# Fitting a nanobody to a TfoX family protein

This site on a bacterial TfoX family protein mixes acidic side chains, exposed backbone and small hydrophobic patches. A binder must cover it while compensating polar groups for the water they lose.

Target: MPAKSGFSKADPGAPAFFDDLVPEGAGIAVKPMFGHRGAFVNGTMFMGVFGDRVLVRLAEADRPKLLAEEGATHFEPMPGRRMGEYVLLPLDWIDDPSQAQPWVTRALAYARTVPPKKKPAPKTKAAPKKAPPKKKTKK

Starting nanobody: DVQLQESGGGLVQAGGSLRLSCAASGSISSMIQVGWWRQAPGKEREFVARITRSGRIYLADSVKGRFTISIDSAENTLALQMNRLKPEDTAVYYCFALEVGEYWGQGTQVTVSS

This is the structural model for those sequences.
């Protein structure tokens, strides 16, 4: 007779929180990551969804400041493998993403200090290439 | 792929209004975010406004209280209502969509005379 139907409603959760927080900027892309999605700048992840949480990658000086917030924790995706640069945002910030915005800004700034991993570069510039194919005109 | 096309730019006197539109080939309401950026001569492109998939709206401080961003899901268009325009709002305005990758329109010029 009594069911748990009143307690287990759908939760917009971490993916919606992430979507609200992705910043605008040159070189920002969202890619699949950990079965969900992550935000990258120039090939470097700075924010992501893992399980029911959102994480950010921070410079060393910023990590203790975020970790001082109630509910923020280190990121440990597997037992014995703590990722020192990553911090999980407090879960209750889902109800007020404005608290997370400064940390996303810092994460983006930190990621921009990392050199791009992949850069398309011309291999040869000594000789001119053939002209592109001409457009065809029909009657 | 998402194709975007802006319209509604033009010349307007200071204090006037313009409404920009952006038509898209994909469903705007399903994008992670959609919004507007602008670029004035000699300046870097700057954020103006965006709407997230959940409906949360962000506006740049310089346009709060003057600009309104909205989606018309039936017409699949994104709009930017610009009121109380200032000469400092003169720029090329770009629509963008965030999904897997970024998608940008070609821009529409807005010029505000003093």
């Amino acid at each position: 007779m009594p069911a748990k139907s009143g307690f287990s409603k759908a939760d917009p959760g971490a993916p919606a929180f992430f979507d609200d927080l992705v910043p605008e900027g040159a070189g920002i892309a969202v890619k699949p990551m950990f079965g969900h999605r992550g935000a990258f700048v120039n090939g470097t992840m700075f924010m992501g969804v893992f399980g029911d949480r959102v994480l950010v990658r921070l410079a060393e000086a910023d990590r203790p400041k975020l970790l001082a917030e109630e509910g923020a924790t280190h990121f440990e995706p597997m037992p014995g493998r703590r990722m020192g640069e990553y911090v999980l945002l407090p879960l209750d910030w889902i109800d007020d993403p404005s608290q997370a915005q400064p940390w996303v800004t810092r994460a983006l700034a930190y990621a921009r200090t990392v050199p791009p991993k992949k850069k398309p570069a011309p291999k040869t510039k000594a000789a001119p290439k053939k002209a592109p194919p001409k457009k065809k005109t029909k009657k | 792929d998402v194709q975007l096309q802006e319209s509604g730019g033009g010349l307007v006197q200071a204090g006037g209004s313009l409404r920009l539109s952006c038509a898209a080939s994909g469903s705007i309401s399903s994008m992670i975010q959609v919004g507007w950026w602008r670029q004035a001569p000699g300046k870097e492109r700057e954020f103006v406004a965006r709407i997230t998939r959940s409906g949360r709206i962000y506006l740049a401080d310089s346009v709060k209280g003057r600009f309104t961003i909205s989606i018309d899901s039936a017409e699949n268009t994104l709009a930017l209502q610009m009121n109380r325009l200032k000469p400092e709002d003169t720029a090329v305005y770009y629509c963008f969509a965030l999904e897997v990758g970024e998608y940008w329109g070609q821009g529409t010029q807005v010029t505000v005379s003093s």

All structures and binding outcomes here come from computation, not measurement. Numbering runs sequentially along each chain rather than following an antibody scheme. Each mutant is made from the incumbent, the best design so far, and every mutation is in the binder.

## The binding loops around target Asp19 and Asp20

Q: Binder Ile32 rests against target Asp19 and Val30, and binder Leu98 against target Val22 and Val30. What do p.Ile32Asn and p.Leu98Phe do?

A: Predicted affinity decreases sharply, and no reliable binding geometry emerges. A polar amide and a bulkier ring may each disturb the fit around target Val30.

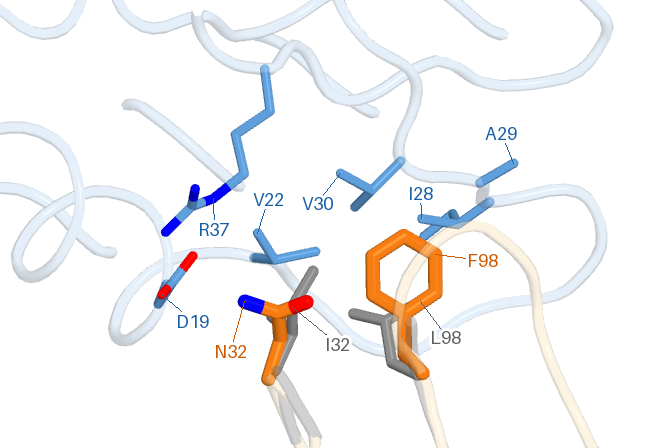
Mutations p.Ile32Asn and p.Leu98Phe are overlaid on the incumbent's pose, with old side chains gray, new ones orange and target residues, including Asp19, Val22 and Val30, blue. Here and below, any dashes link polar atoms that lie close in one sampled model; a bond that most other predictions lack is treated as absent in the text.

Q: Binder Thr52 touches target Asp19 and hydrogen-bonds to Asp20, whose backbone bonds to binder Tyr58. Binder Glu99 and Val100 graze target Val30. What follows from p.Thr52Ile, p.Tyr58Ile, p.Glu99Gln and p.Val100Leu?

A: The set is predicted to destabilize the complex greatly. The binder's placement is uncertain, but removing two hydroxyl partners of target Asp20 is a plausible cause.

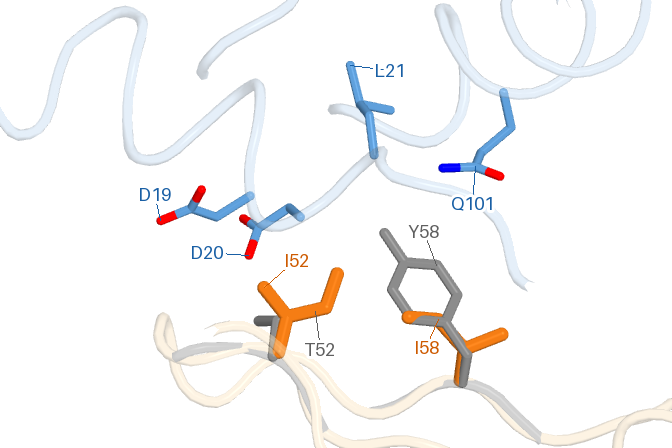
Mutations p.Thr52Ile and p.Tyr58Ile are superimposed on the incumbent near target Asp19 and Asp20.

Q: Binder Ser54 hydrogen-bonds to target Asp20, while binder Phe96 lies against target Glu24. How do p.Ser54Trp and p.Phe96Gly fare?

A: Predicted affinity decreases steeply, with no dependable pose. Tryptophan may crowd the serine's niche, and glycine may loosen the base of CDR3.

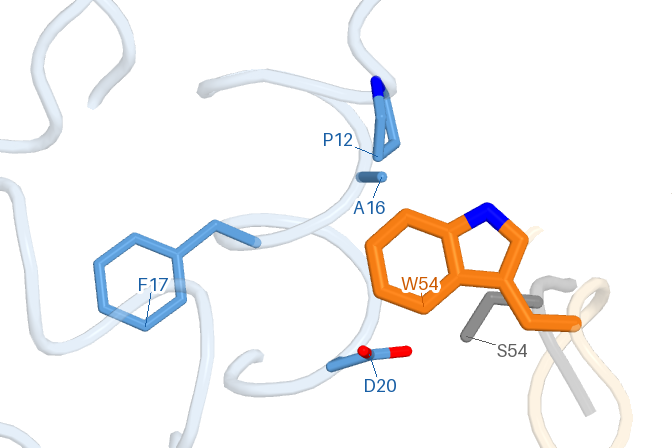
An overlay places p.Ser54Trp near target Ala16 and Asp20.

Q: Binder Arg56 contacts target Asp20 and Pro97, and binder Tyr58 bonds to that aspartate's backbone. What about p.Arg56Asn with p.Tyr58Phe?

A: Strong destabilization is predicted, and the binder cannot be placed with confidence. Asparagine may be too short to reach the proline, while phenylalanine lacks the bonding hydroxyl.

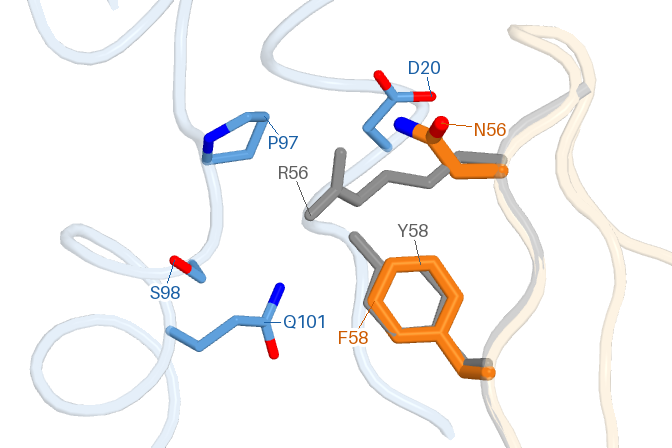
Mutations p.Arg56Asn and p.Tyr58Phe are overlaid near target Asp20, Pro97 and Gln101.

Q: Binder Ile32 touches target Asp19 and Val30; binder Thr52, Ser54 and Arg56 surround target Asp20. What results from p.Ile32Leu, p.Thr52Asp, p.Ser54Ala and p.Arg56Tyr?

A: Predicted affinity decreases greatly. No trustworthy geometry remains, perhaps because target Asp20 loses hydroxyl donors and faces another negative charge.

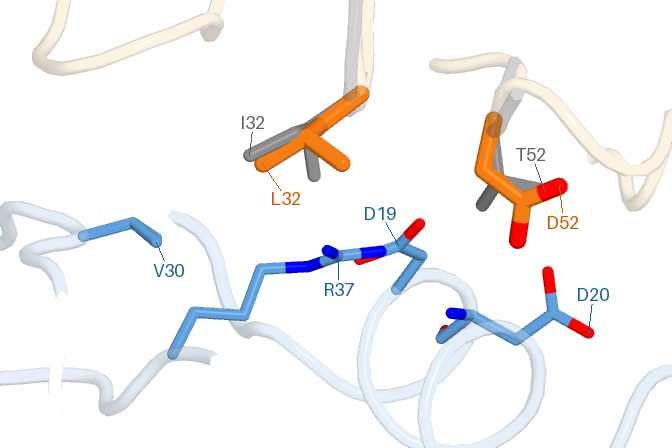
Target Asp19, Asp20 and Val30 accompany an overlay of p.Ile32Leu and p.Thr52Asp.

Q: Suppose p.Ile32Val shortens the side chain against target Asp19 and Val30, while p.Ser54Tyr replaces a hydrogen-bond partner of target Asp20. What happens?

A: The pair is predicted to destabilize the complex severely, leaving its arrangement unresolved. Tyrosine keeps a hydroxyl but probably holds it too far out; valine's share is unknown.

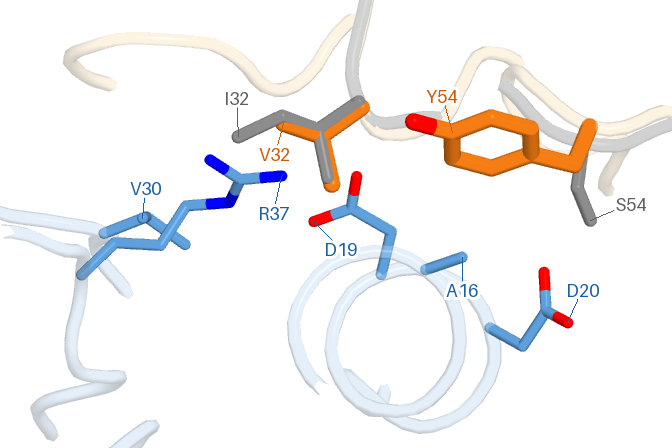
Mutations p.Ser54Tyr and p.Ile32Val are superimposed near target Asp19, Asp20 and Val30.

Q: Binder Arg50 forms a salt bridge with target Glu24, and binder Tyr58 bonds to target Asp20's backbone. What do p.Arg50Ile and p.Tyr58Ser bring?

A: They bring a large decrease in predicted affinity and no credible pose. Losing the charge pair is a likely contributor, though it is not tested alone.

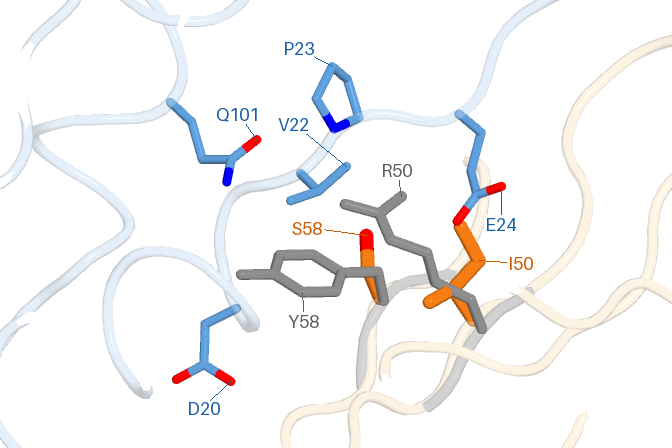
An overlay shows p.Arg50Ile and p.Tyr58Ser with target Asp20, Val22 and Glu24.

## CDR2, CDR3 and the target strands

Q: Binder Arg56 touches target Asp20 and Pro97, binder Tyr58 bonds to the aspartate's backbone, and binder Glu99 and Val100 skim target Val30. How do p.Arg56Tyr, p.Tyr58Leu, p.Glu99Asp and p.Val100Tyr compare?

A: Predicted affinity increases, and this mutant becomes the incumbent. In a shifted pose, binder Tyr100 spreads over target Val30, Lys31, Pro32 and Arg37. Binder Tyr56 and Asp99 keep their predecessors' contacts. Binder Leu58 only brushes target Glu24, but binder Arg50 now bonds to target Asp20's backbone. The broader aromatic contact plausibly helps, with arginine replacing the lost bond, although no mutation can be credited alone.

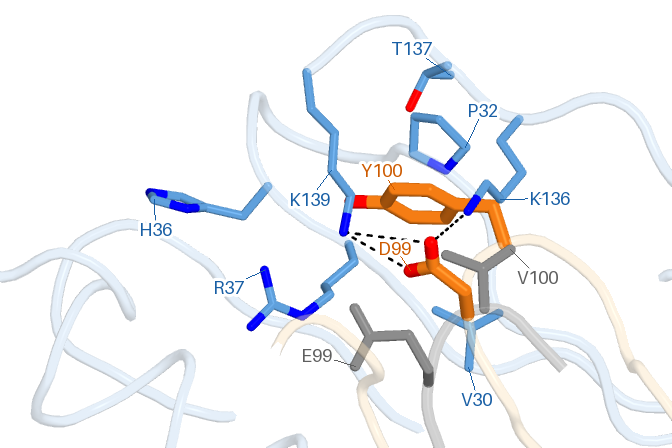
Mutations p.Val100Tyr and p.Glu99Asp appear with target Val30, Pro32 and Arg37.

Q: Binder Thr52 bonds to target Asp20, and binder Arg53 pairs with target Asp19 near target Arg37. Binder Tyr56 and Tyr100 cover the patches just described. What comes of p.Thr52Arg, p.Arg53Asn, p.Tyr56Trp and p.Tyr100Trp?

A: Predicted affinity decreases drastically, and the geometry is too uncertain to read. Three larger side chains may overcrowd an interface that also loses a salt bridge.

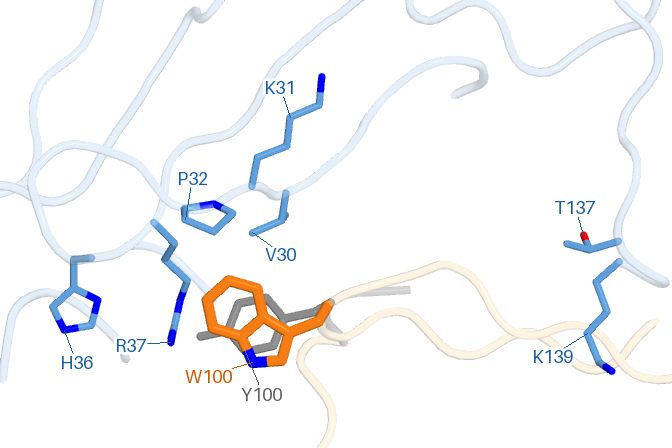
Mutation p.Tyr100Trp is drawn with target Val30, Lys31, Pro32 and Arg37.

Q: Binder Gly101 has no lasting target contact, whereas binder Thr52 bonds to target Asp20. What is the effect of p.Thr52Arg with p.Gly101Glu?

A: The mutations are predicted to destabilize the complex greatly, with no reliable placement. Despite its complementary charge, arginine may not fit here; glutamate could also restrict CDR3.

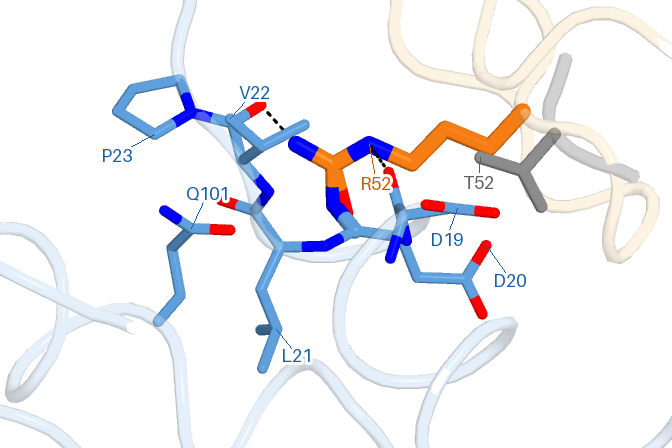
Mutation p.Thr52Arg appears beside target Asp19, Asp20 and Leu21.

Q: Binder Thr52 touches target Asp19 and bonds to Asp20, while binder Glu102 grazes target Ile28. What do p.Thr52Ser and p.Glu102His do?

A: They are predicted to stabilize the complex, and both are carried forward. The pose adjusts: binder Ser52 gives up the contact with target Asp19 but retains the Asp20 bond, and binder His102 hydrogen-bonds to target Ile28's backbone. Adding a bond while preserving a small hydroxyl donor may explain the gain.

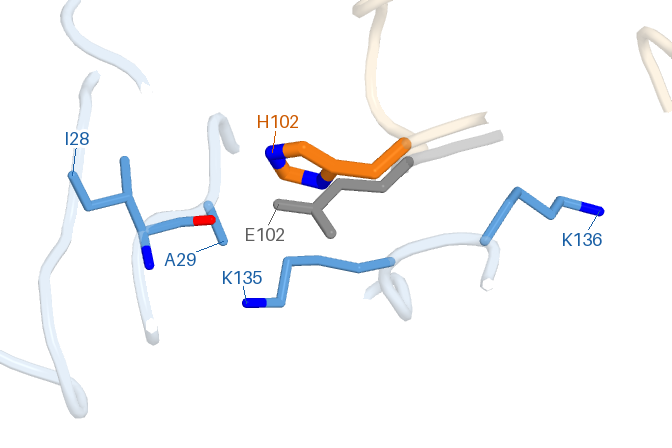
Mutation p.Glu102His is shown with target Ile28 and Ala29.

## The target's Glu24 loop and flanking patches

Q: Binder Ser30 makes no persistent target contact, and binder Phe96 rests on target Glu24. How does a mutant with p.Ser30Asp and p.Phe96Arg behave?

A: Its predicted affinity increases, making it the incumbent. Neither new residue touches the target steadily, although the pose shifts and binder Leu98 settles against target Val22. The contacts do not clearly explain the gain.

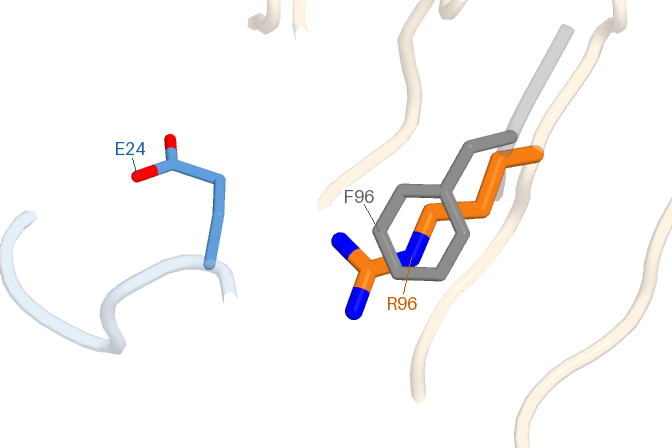
Mutation p.Phe96Arg is drawn with target Glu24.

Q: Binder Tyr56 lies against target Asp20 and Pro97; binder Tyr100 covers target Val30, Lys31, Pro32 and Arg37. What follows from p.Tyr56Arg and p.Tyr100Gly?

A: Predicted affinity decreases sharply. Binder Arg56 keeps the packing and adds a salt bridge to target Asp20, while binder Gly100 makes just a backbone hydrogen bond with target Val30. The binder moves, and its Arg50 loses the bridge to target Glu24. That loss and the missing ring contacts probably outweigh the new bonds.

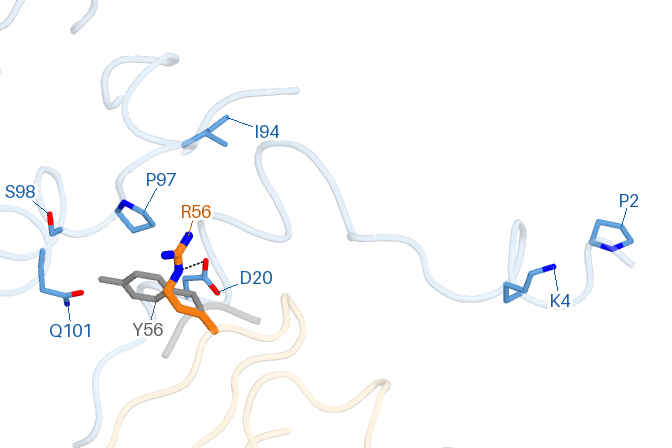
Mutation p.Tyr56Arg appears among target Asp20, Pro97 and Gln101.

Q: Binder Ile32 meets target Asp19 and Val30, and binder Tyr100 spans target Val30 to Pro32, plus Arg37. What about p.Ile32Leu with p.Tyr100Met?

A: The prediction is a much less stable complex. In the altered pose, binder Leu32 additionally reaches target Arg37, and binder Arg50 leans on target Glu24. Binder Met100 retains target Val30 and Arg37 but loses Lys31 and Pro32. A flexible chain may replace a broad ring poorly, though leucine could share the blame.

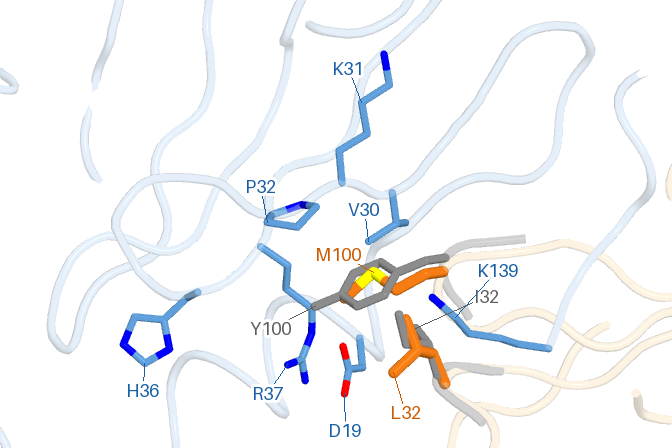
Mutations p.Tyr100Met and p.Ile32Leu are shown with target Asp19, Val30, Pro32 and Arg37.

Q: Binder Tyr56 contacts target Asp20 and Pro97, while binder Asp99 scarcely reaches target Val30. What do p.Tyr56Arg and p.Asp99Tyr yield?

A: Predicted affinity decreases greatly. Binder Arg56 again bridges to target Asp20, and binder Tyr99 remains marginal. As the pose shifts, binder Arg50 loses its bonds to target Glu24 and the Val22 backbone. Both mutants restoring Arg56 lose that Glu24 bridge, suggesting that this arginine draws the binder out of alignment.

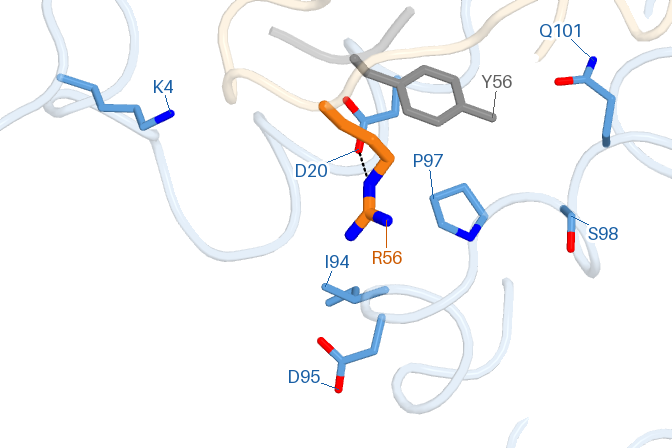
Target Asp20, Pro97 and Ser98 are drawn around p.Tyr56Arg.

Q: Binder Leu58 lightly touches target Glu24 and Gln101, as binder Asp99 does target Val30. How do p.Leu58Ser and p.Asp99Gly fare?

A: They are predicted to destabilize the complex. Binder Ser58 has no regular partner, and Gly99 still grazes target Val30. The binder repositions, bringing its Met31 and Val34 against target Phe7. Its Arg50 gains packing with target Glu24 but loses the bond to target Asp20's backbone. Peripheral residues may thus help position more central ones.

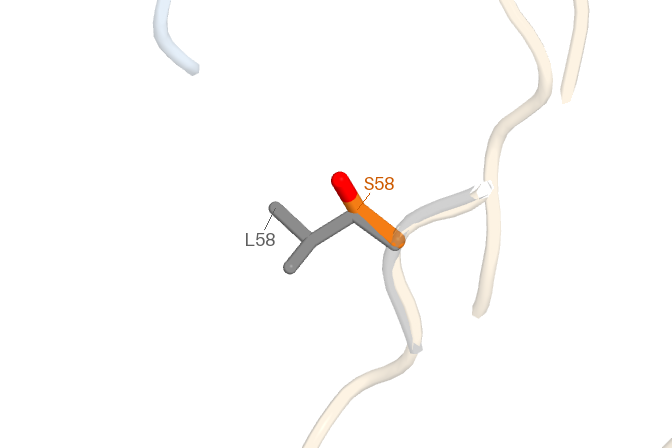
Mutation p.Leu58Ser is shown with the old binder laid onto the new pose and no target residue near enough to draw.

## Polar partners of the target helix

Q: Binder Arg53 pairs with target Asp19 but sits near the like-charged target Arg37. Binder Tyr56 covers target Asp20 and Pro97. What results from p.Arg53Ser and p.Tyr56Ile?

A: Predicted affinity decreases steeply. Binder Ser53 touches and hydrogen-bonds to target Asp19, while binder Ile56 keeps target Asp20 but misses Pro97. The pose changes: binder Ile32 reaches target Arg37, and binder Arg96 takes over the target Glu24 bridge from binder Arg50, which also releases target Val22's backbone. Relieving the repulsion apparently cannot repay these losses.

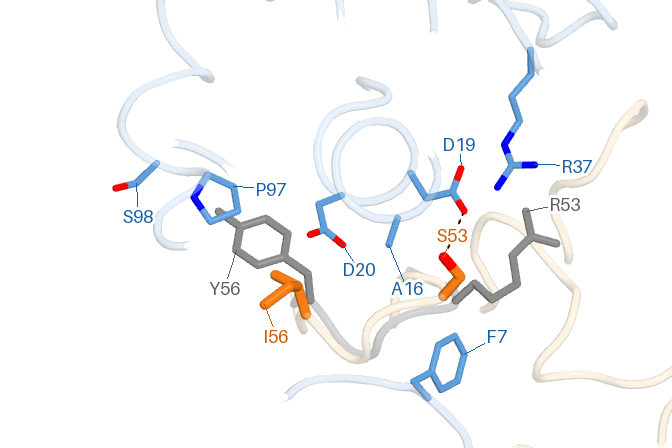
Mutations p.Tyr56Ile and p.Arg53Ser appear with target Asp19, Asp20, Arg37 and Pro97.

Q: Binder Gln33 hydrogen-bonds to the backbone of target Asp19 and Val22, and binder Ser52 bonds to target Asp20. What do p.Gln33Lys and p.Ser52Thr do?

A: They are predicted to destabilize the complex severely, leaving no convincing pose. Threonine is accommodated in earlier incumbents, so lysine is the likelier cause: it probably cannot reproduce the amide's bonding pattern.

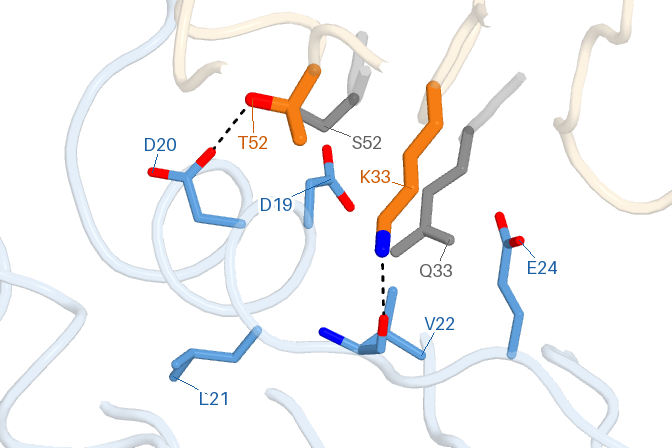
Mutations p.Gln33Lys and p.Ser52Thr are shown with target Asp19, Asp20 and Val22.

## The whole interface

The best design carries p.Ser30Asp, p.Thr52Ser, p.Arg56Tyr, p.Tyr58Leu, p.Phe96Arg, p.Glu99Asp, p.Val100Tyr and p.Glu102His. Its interface is confidently modelled, and its predicted affinity is far above the starting nanobody's.

Final sequence: DVQLQESGGGLVQAGGSLRLSCAASGSISDMIQVGWWRQAPGKEREFVARISRSGYILLADSVKGRFTISIDSAENTLALQMNRLKPEDTAVYYCRALDYGHYWGQGTQVTVSS

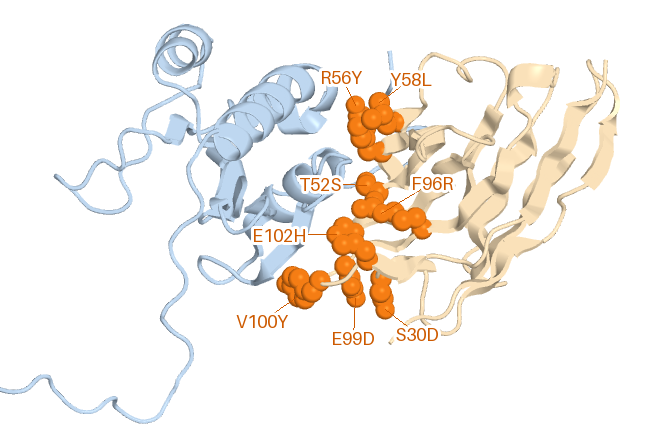
The final complex shows the target in pale blue, the binder in pale orange and side chains that differ from the start as orange spheres.

The predictions favor a precisely spaced polar center. Binder Ser52 and Ser54 offer small hydroxyl donors to target Asp20, binder Arg53 pairs with target Asp19, and the amide of binder Gln33 engages the target backbone. Binder Arg50 links target Glu24 with the backbone of Asp20 and Val22.

Around that center, they favor tyrosine at binder position 56, against target Asp20 and Pro97, and at binder position 100, across target Val30, Lys31, Pro32 and Arg37. Binder Ile32 and Leu98 supply aliphatic packing, framework Trp37 and Phe47 rest against target Glu24, and binder His102 bonds to target Ile28's backbone.

They disfavor bulky residues at binder positions 52 and 54, removing either tyrosine ring, and new salt bridges gained at the expense of binder Arg50. Because every mutant combines mutations, these preferences remain inferences, but they suggest that fit matters more at this acidic site than added positive charge.